# A helical minibinder against a Flavobacterium DUF1543 protein

The target was a DUF1543 domain-containing protein from Flavobacterium, and the sequence used may represent a single domain of it. The site combined a strand surface, rich in aromatic residues and glycine, with a neighbouring helix and several loops. The binder had 66 residues and three helices.

Target sequence: MNFYFTIIGCTPKNRLIEQHDVFFGMANQFKDLVPFINNFWPECNGVFHIDSWRKVEYIENYKIEVVNKNTFKGEEKIFFINLGGYLPNDMEEYHFKTLLIAKSKSEAIKKVKQTEFYKKFSFKGAASHIDDQYGVDIDEIFEIEDILLPEFKEKYSLQITETETYKEDQLHVGYLSLTKLLNSDF

Starting binder sequence: RDYSRIPAADREDLRQVVARMKAAIEKGEGTPEEEEQFAADFRRLFALLNKHGSTAFLMWLDLLAQ

This is the structural model for those sequences.
């Protein structure tokens, strides 16, 4: 049983450009998440694609393991963060999505917003409420357990163990159609 | 923290980008050339974050705290 993070894409009916979302789930193989993603994003009518995905085994100096519900007893939690960036003469927004270990949401926010650089950078221009000006800001922050589908949350927990062995997760980046995914052995 | 997972050239690039951006923010206003450099540095920062993930993000936070 593995924990997966994926960025999914779809052009729903009545939208002009491709939309993106993040999805987290547990499965023995990544392709086994397809039915759950369909239920998560029904507006895609089963026609979504993968932009990137990762088997999440390491975050910072922590190892991540899927265990049965009520097995894990630590204070650490996994947070998803979407950083947004904005320039005044650029119509595009810049985003960076990452996972972070913290004991609380407020601790996770402090890790990200700890310096005057972040604060001053955020105030430099006029902006929408969501994407401040010349700034880098937190567009979204979620504790993973709060955004897991009930099918996963009711069966599993994520064990978080500090480790001295530092390993990188393999990132799978690039457009992956459902047809190619379902025919894969990932 | 151990940032050796990031190639040395990209680590140095990140240090220089963050140092220039910090100086520009402290100054407040700049010439058109300085503003263009800031925009390029901003784009490069996000490129490095997306290239190297959480390791680059943690390094960026550490550089900001200096």
């Amino acid at each position: 049983m593995n924990f997966y993070f994926t960025i999914i894409g779809c052009t729903p009916k009545n939208r002009l450009i491709e939309q993106h979302d993040v999805f987290f789930g547990m499965a023995n193989q990544f392709k086994d998440l397809v039915p759950f993603i369909n239920n998560f994003w029904p507006e895609c009518n089963g026609v979504f694609h993968i932009d990137s995905w990762r088997k999440v085994e390491y975050i910072e100096n922590y190892k991540i393991e899927v265990v049965n519900k009520n097995t894990f007893k630590g204070e650490e939690k996994i947070f998803f963060i979407n950083l947004g960036g904005y320039l005044p003469n650029d119509m595009e927004e810049y985003h960076f999505k990452t996972l972070l270990i913290a004991k609380s949401k407020s601790e996770a926010i402090k890790k990200v917003k700890q310096t005057e650089f972040y604060k001053k950078f955020s105030f430099k221009g006029a902006a929408s409420h969501i994407d401040d000006q010349y700034g880098v800001d937190i567009d979204e922050i979620f504790e993973i357990e709060d955004i897991l589908l009930p099918e996963f949350k009711e069966k599993y927990s994520l064990q978080i163990t500090e480790t001295e062995t530092y390993k990188e997760d393999q990132l799978h980046v690039g457009y992956l159609s459902l047809t190619k995914l379902l025919n894969s052995d990932f | 923290r151990d940032y050796s997972r990031i190639p040395a050239a990209d680590r140095e690039d990140l240090r220089q980008v963050v140092a220039r951006m910090k100086a520009a923010i402290e100054k407040g206003e700049g010439t058109p050339e300085e503003e263009e450099q800031f925009a390029a540095d901003f784009r490069r920062l996000f490129a490095l974050l997306n290239k190297h993930g959480s390791t680059a993000f943690l390094m960026w936070l550490d550089l900001l705290a200096q």

All structures, and the effect of every sequence change on binding, were computed rather than measured. Each mutant was built on and compared with the best design so far, called the reference. Replacements always refer to the binder.

## Helix 2 and the N-terminal loop

F42Y, in helix 2, reduced predicted binding. The original phenylalanine lay against target G85, Y86, L87, Y94 and V136, whereas the mutant could not be placed reliably. This largely nonpolar patch may have offered no partner for a buried hydroxyl group.

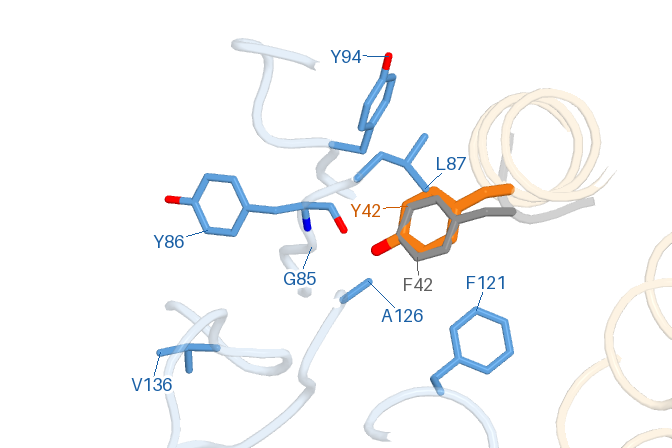
F42Y is shown among target G85, Y86, L87, Y94 and V136, with the old side chain in gray, the new one in orange and target residues in blue. Only one of the repeated predictions is pictured each time, with dashes for its possible hydrogen bonds; only those that persist from model to model count as bonds in the text.

R5Q, in the N-terminal loop, left predicted binding essentially unchanged. Arginine had touched target Y166 and formed a salt bridge with target E168; glutamine only rested against E168. Binder S54 and T55 gained hydrogen bonds to that glutamate, perhaps compensating. The starting design remained the reference.

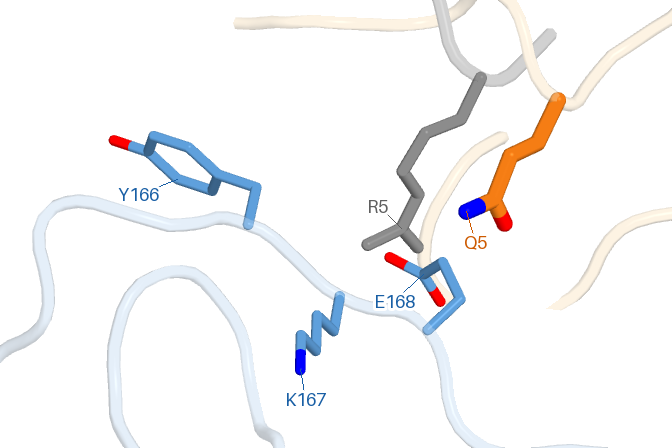
R5Q is shown beside target Y166, K167 and E168.

## The aromatic face of helix 2

The mutant combining M21R, F42Y and F46W was expected to be a much weaker binder. In the reference, M21 of helix 1 met target F117, and F46 lay next to F42, covering target G85, Y94, H95, F96 and V136. No dependable pose emerged. F42Y had been unfavourable alone, and the added charge and bulk at nonpolar contacts may have compounded its effect.

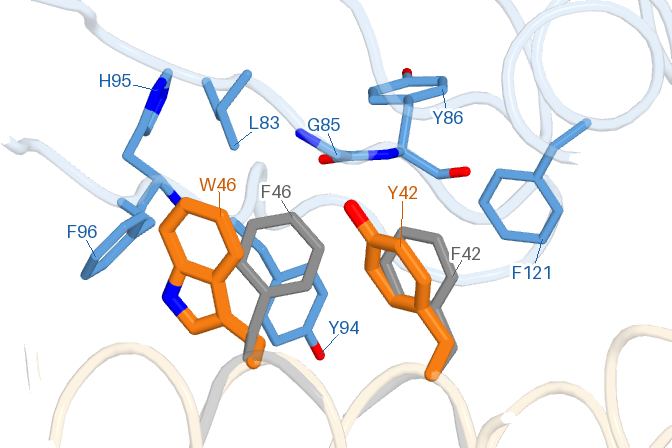
F46W and F42Y are laid onto the earlier pose, near target G85, Y86, Y94, H95 and F96.

Predicted binding also fell with F46L, L58F and A65P together. Leucine removed the flat ring from the target strands, while in helix 3 phenylalanine replaced a leucine touching target E60, and proline an alanine with no steady contact. The pose was uncertain, and lost packing could not be distinguished from helix disruption by proline. Neither triple mutant was retained.

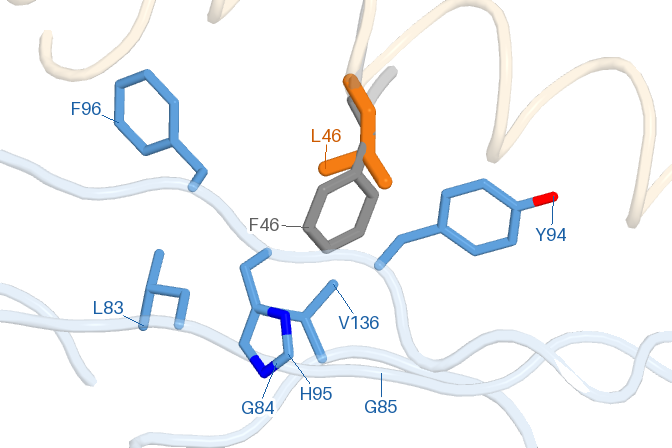
F46L is shown against target G85, Y94, H95, F96 and V136.

## Helix 3 and the target strands

S54D with D62E, both in helix 3, improved predicted binding. Serine had only grazed target F96, T98 and L99, but aspartate formed a salt bridge with target R54 and a hydrogen bond to target T98. Position 62 made no steady contact before or after. The new polar pairing was therefore the likelier cause, although it was not tested alone. This mutant became the reference.

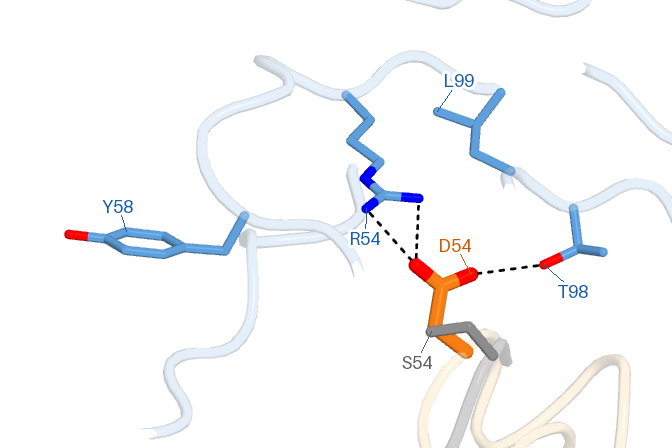
S54D is shown with target R54, Y58, T98 and L99.

L45I with F57I sharply reduced predicted binding and was discarded. L45, in helix 2, had no steady target contact, whereas F57, in helix 3, packed against target L83, F96 and T98. The mutant had no reliable pose. Loss of the ring was a plausible cause, but β-branched isoleucines could also have destabilised the helices.

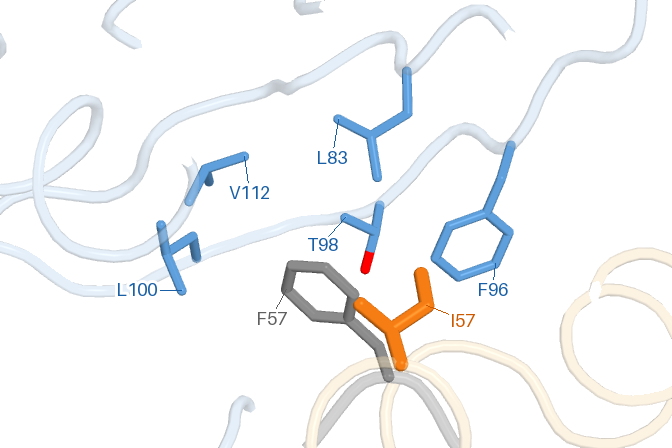
F57I is laid onto the earlier pose, near target L83, F96 and T98.

L58R made no appreciable difference to predicted binding and was not kept. The side chain exchanged contact with target E60 for contact with target Y166. It formed no salt bridge despite the nearby glutamates, so one modest contact seemed simply to replace another.

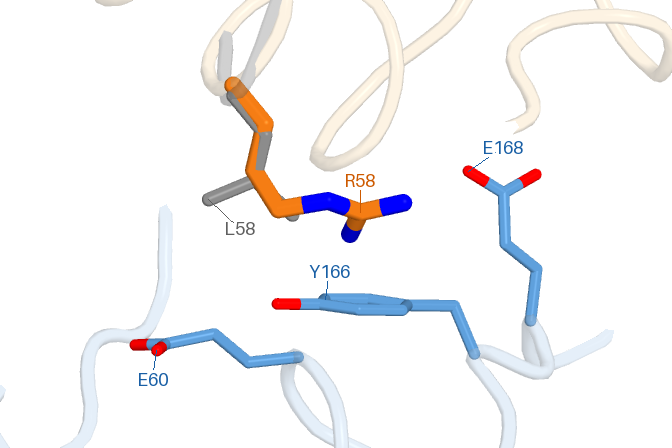
L58R is shown near target E60, Y166 and E168.

## The N-terminal loop and the nonpolar contacts

The D2N mutant was expected to be a stronger binder and became the reference. Neither residue at this loop position touched the target steadily. Elsewhere, binder M21 and I25 gained target Y118 and binder F38 gained target F123, while binder M21 and W60 left target F117 and binder R5 lost its salt bridge. These shifts did not clearly explain the gain, which was presumably indirect.

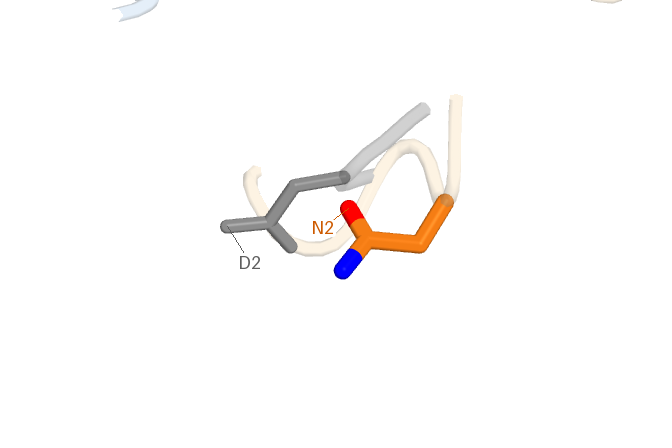
D2N is shown with no target residue close enough to be drawn.

F42L with L61N caused a large drop in predicted binding. F42 had covered target G85, Y86, L87, Y134, G135 and V136, while L61, in helix 3, only brushed target K111, Q114 and T115. The rejected mutant could not be positioned with confidence. Taken with F42Y, this suggested a need for a flat, nonpolar ring at position 42, although the helix-unfriendly asparagine may have contributed.

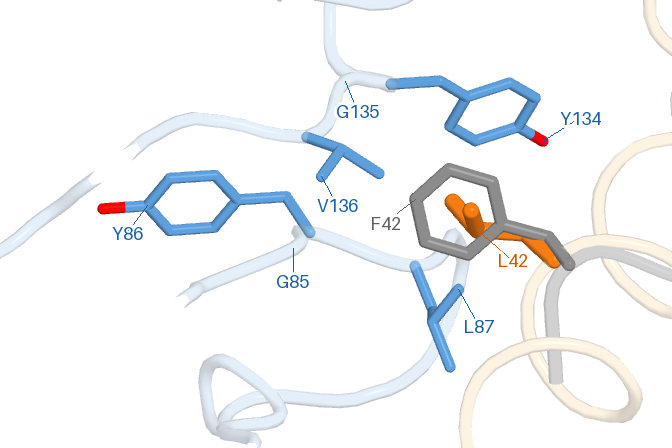
F42L is shown among target G85, Y86, L87, Y134, G135 and V136.

Predicted binding was greatly reduced by V18L, in helix 1, and the reference stood. Valine had lightly touched target Y118; leucine made no steady contact. Binder F42 traded target Y134 for Y94, and binder F46 lost target G85. These changes hardly accounted for so large an effect, but the bigger side chain may have disturbed packing between the binder's helices.

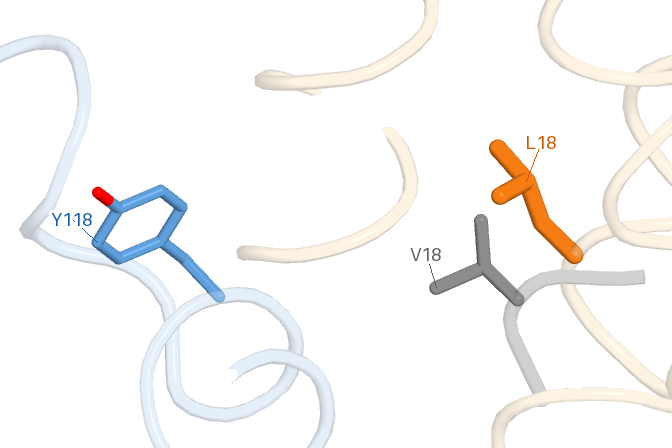
V18L is shown near target Y118.

## Helix 3 and the surrounding surface

L49W with D54H was expected to give a much weaker binder and was set aside. L49, in helix 2, had rested on target F96, and D54 had paired with target R54 and T98. No trustworthy pose was obtained. Histidine removed the charge complementary to the arginine, and tryptophan may have crowded F96, but their effects could not be separated.

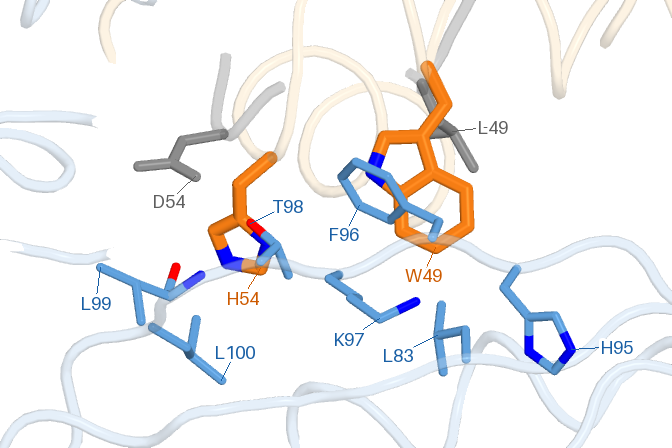
D54H and L49W are laid onto the earlier pose, near target H95, F96, K97 and T98.

Together, L58R, M59L and W60L in helix 3 improved predicted binding, giving a new reference. The pose shifted. R58 left target E60 for Y166 and now formed a salt bridge with target E168, while position 59 remained without steady contact. W60 had met target L83, T115 and Y118, whereas L60 packed against target F117. Binder F46 also gained target F117, and binder M21 and F42 gained target F121. Since L58R alone had been neutral in an earlier reference, the smaller residue at 60 may have allowed a seating that let the arginine pair.

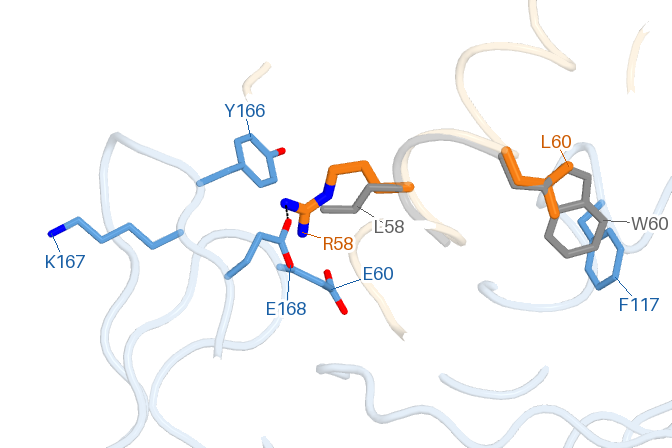
W60L and L58R are shown with the old binder laid onto the new pose, near target F117, Y166 and E168.

## Position 43 and the edge of the strand surface

F38N, R43E and F57Y together lowered predicted binding greatly. In the reference, F38 of helix 2 touched target Y134, and F57 touched target F96 and F117. R43, also in helix 2, lay along target L87 and Y94, with a hydrogen bond to Y94 and a salt bridge to target D90. The mutant adopted a different pose: N38 and E43 scarcely reached the target, and Y57 hydrogen-bonded to target D32 and the backbone of K31. Repulsion from D90 and more polar groups at nonpolar contacts may both have disfavoured the original site.

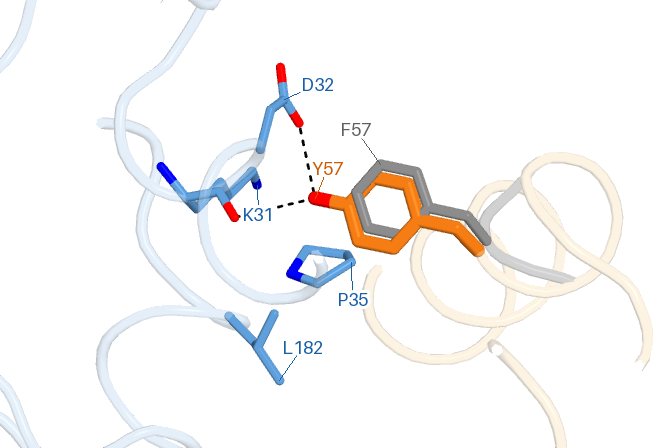
F57Y is shown with the old binder laid onto the new pose, near target K31, D32 and P35.

The mutant carrying R43Y and T55A was likewise expected to be a far weaker binder, and its placement was uncertain. Tyrosine could not reproduce the salt bridge to target D90, and alanine shortened a helix 3 side chain that had touched target E168. Either loss could have mattered.

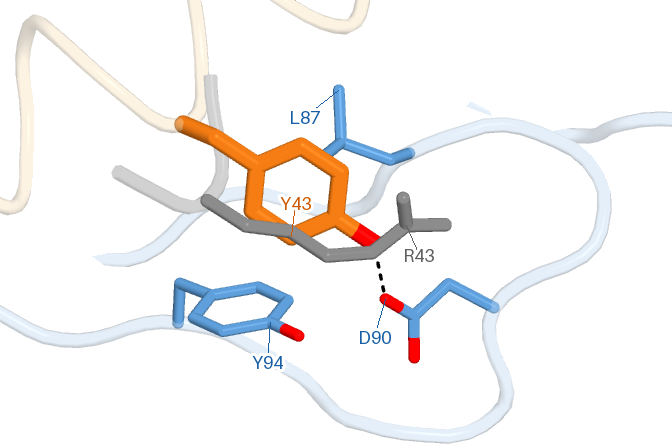
R43Y is shown beside target L87, D90 and Y94.

With M21F, R43K and L60P, predicted binding was again much reduced, and no convincing pose remained. M21 had contacted target F121, and L60 target F117. Lysine kept the charge at position 43 but lacked arginine's planar, hydrogen-bonding head. Proline within helix 3 could have been damaging by itself, however, so arginine was not shown to be essential. None of these three mutants displaced the reference.

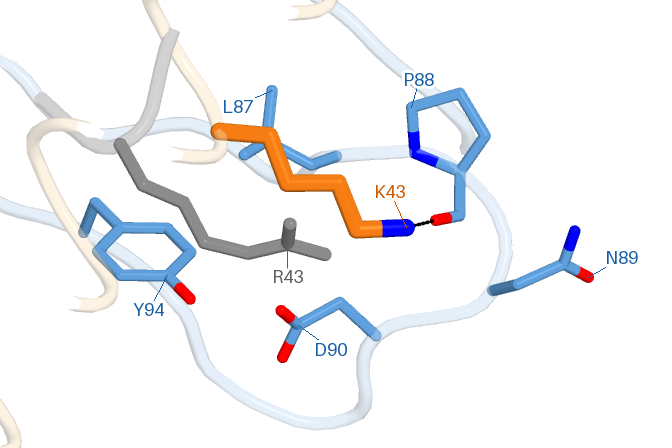
R43K is shown beside target L87, D90 and Y94.

## The interface as a whole

The best design carried D2N, S54D, L58R, M59L, W60L and D62E. It had a confidently modelled interface and was expected to be a much stronger binder than the starting design.

Final binder sequence: RNYSRIPAADREDLRQVVARMKAAIEKGEGTPEEEEQFAADFRRLFALLNKHGDTAFRLLLELLAQ

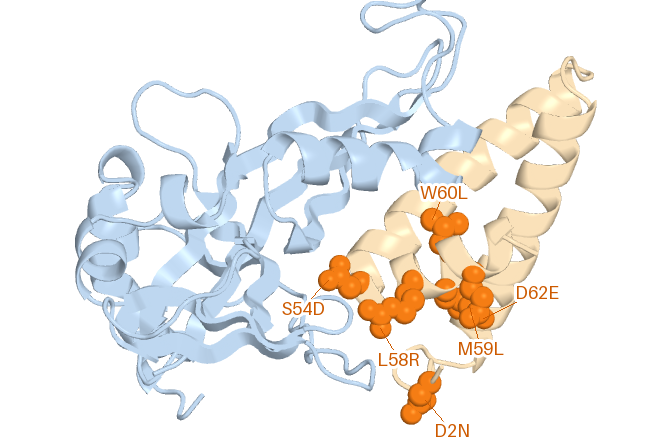
The final complex is shown with the target in pale blue, the binder in pale orange and the side chains that differ from the start as orange spheres.

The predictions favoured a nonpolar centre, with binder phenylalanines at 42, 46 and 57 covering the target surface around G85, Y94 and F96. Aliphatic side chains surrounded them: binder L49 on target F96, and binder M21, I25, L60, L61 and L64 on target F117 or F121. At the rim, the favoured designs matched charges, pairing binder R43 with target D90, binder D54 with target R54 and, in the shifted pose, binder R58 with target E168. Away from the contacts, asparagine was preferred to aspartate at binder position 2.

The clearest replacements to avoid were tyrosine at 42 and leucine at 18, each unfavourable alone. On the weaker evidence of combined replacements, the predictions also argued against losing the central rings, enlarging 46 or 49, replacing R43, removing the charge at 54, or putting proline in helix 3.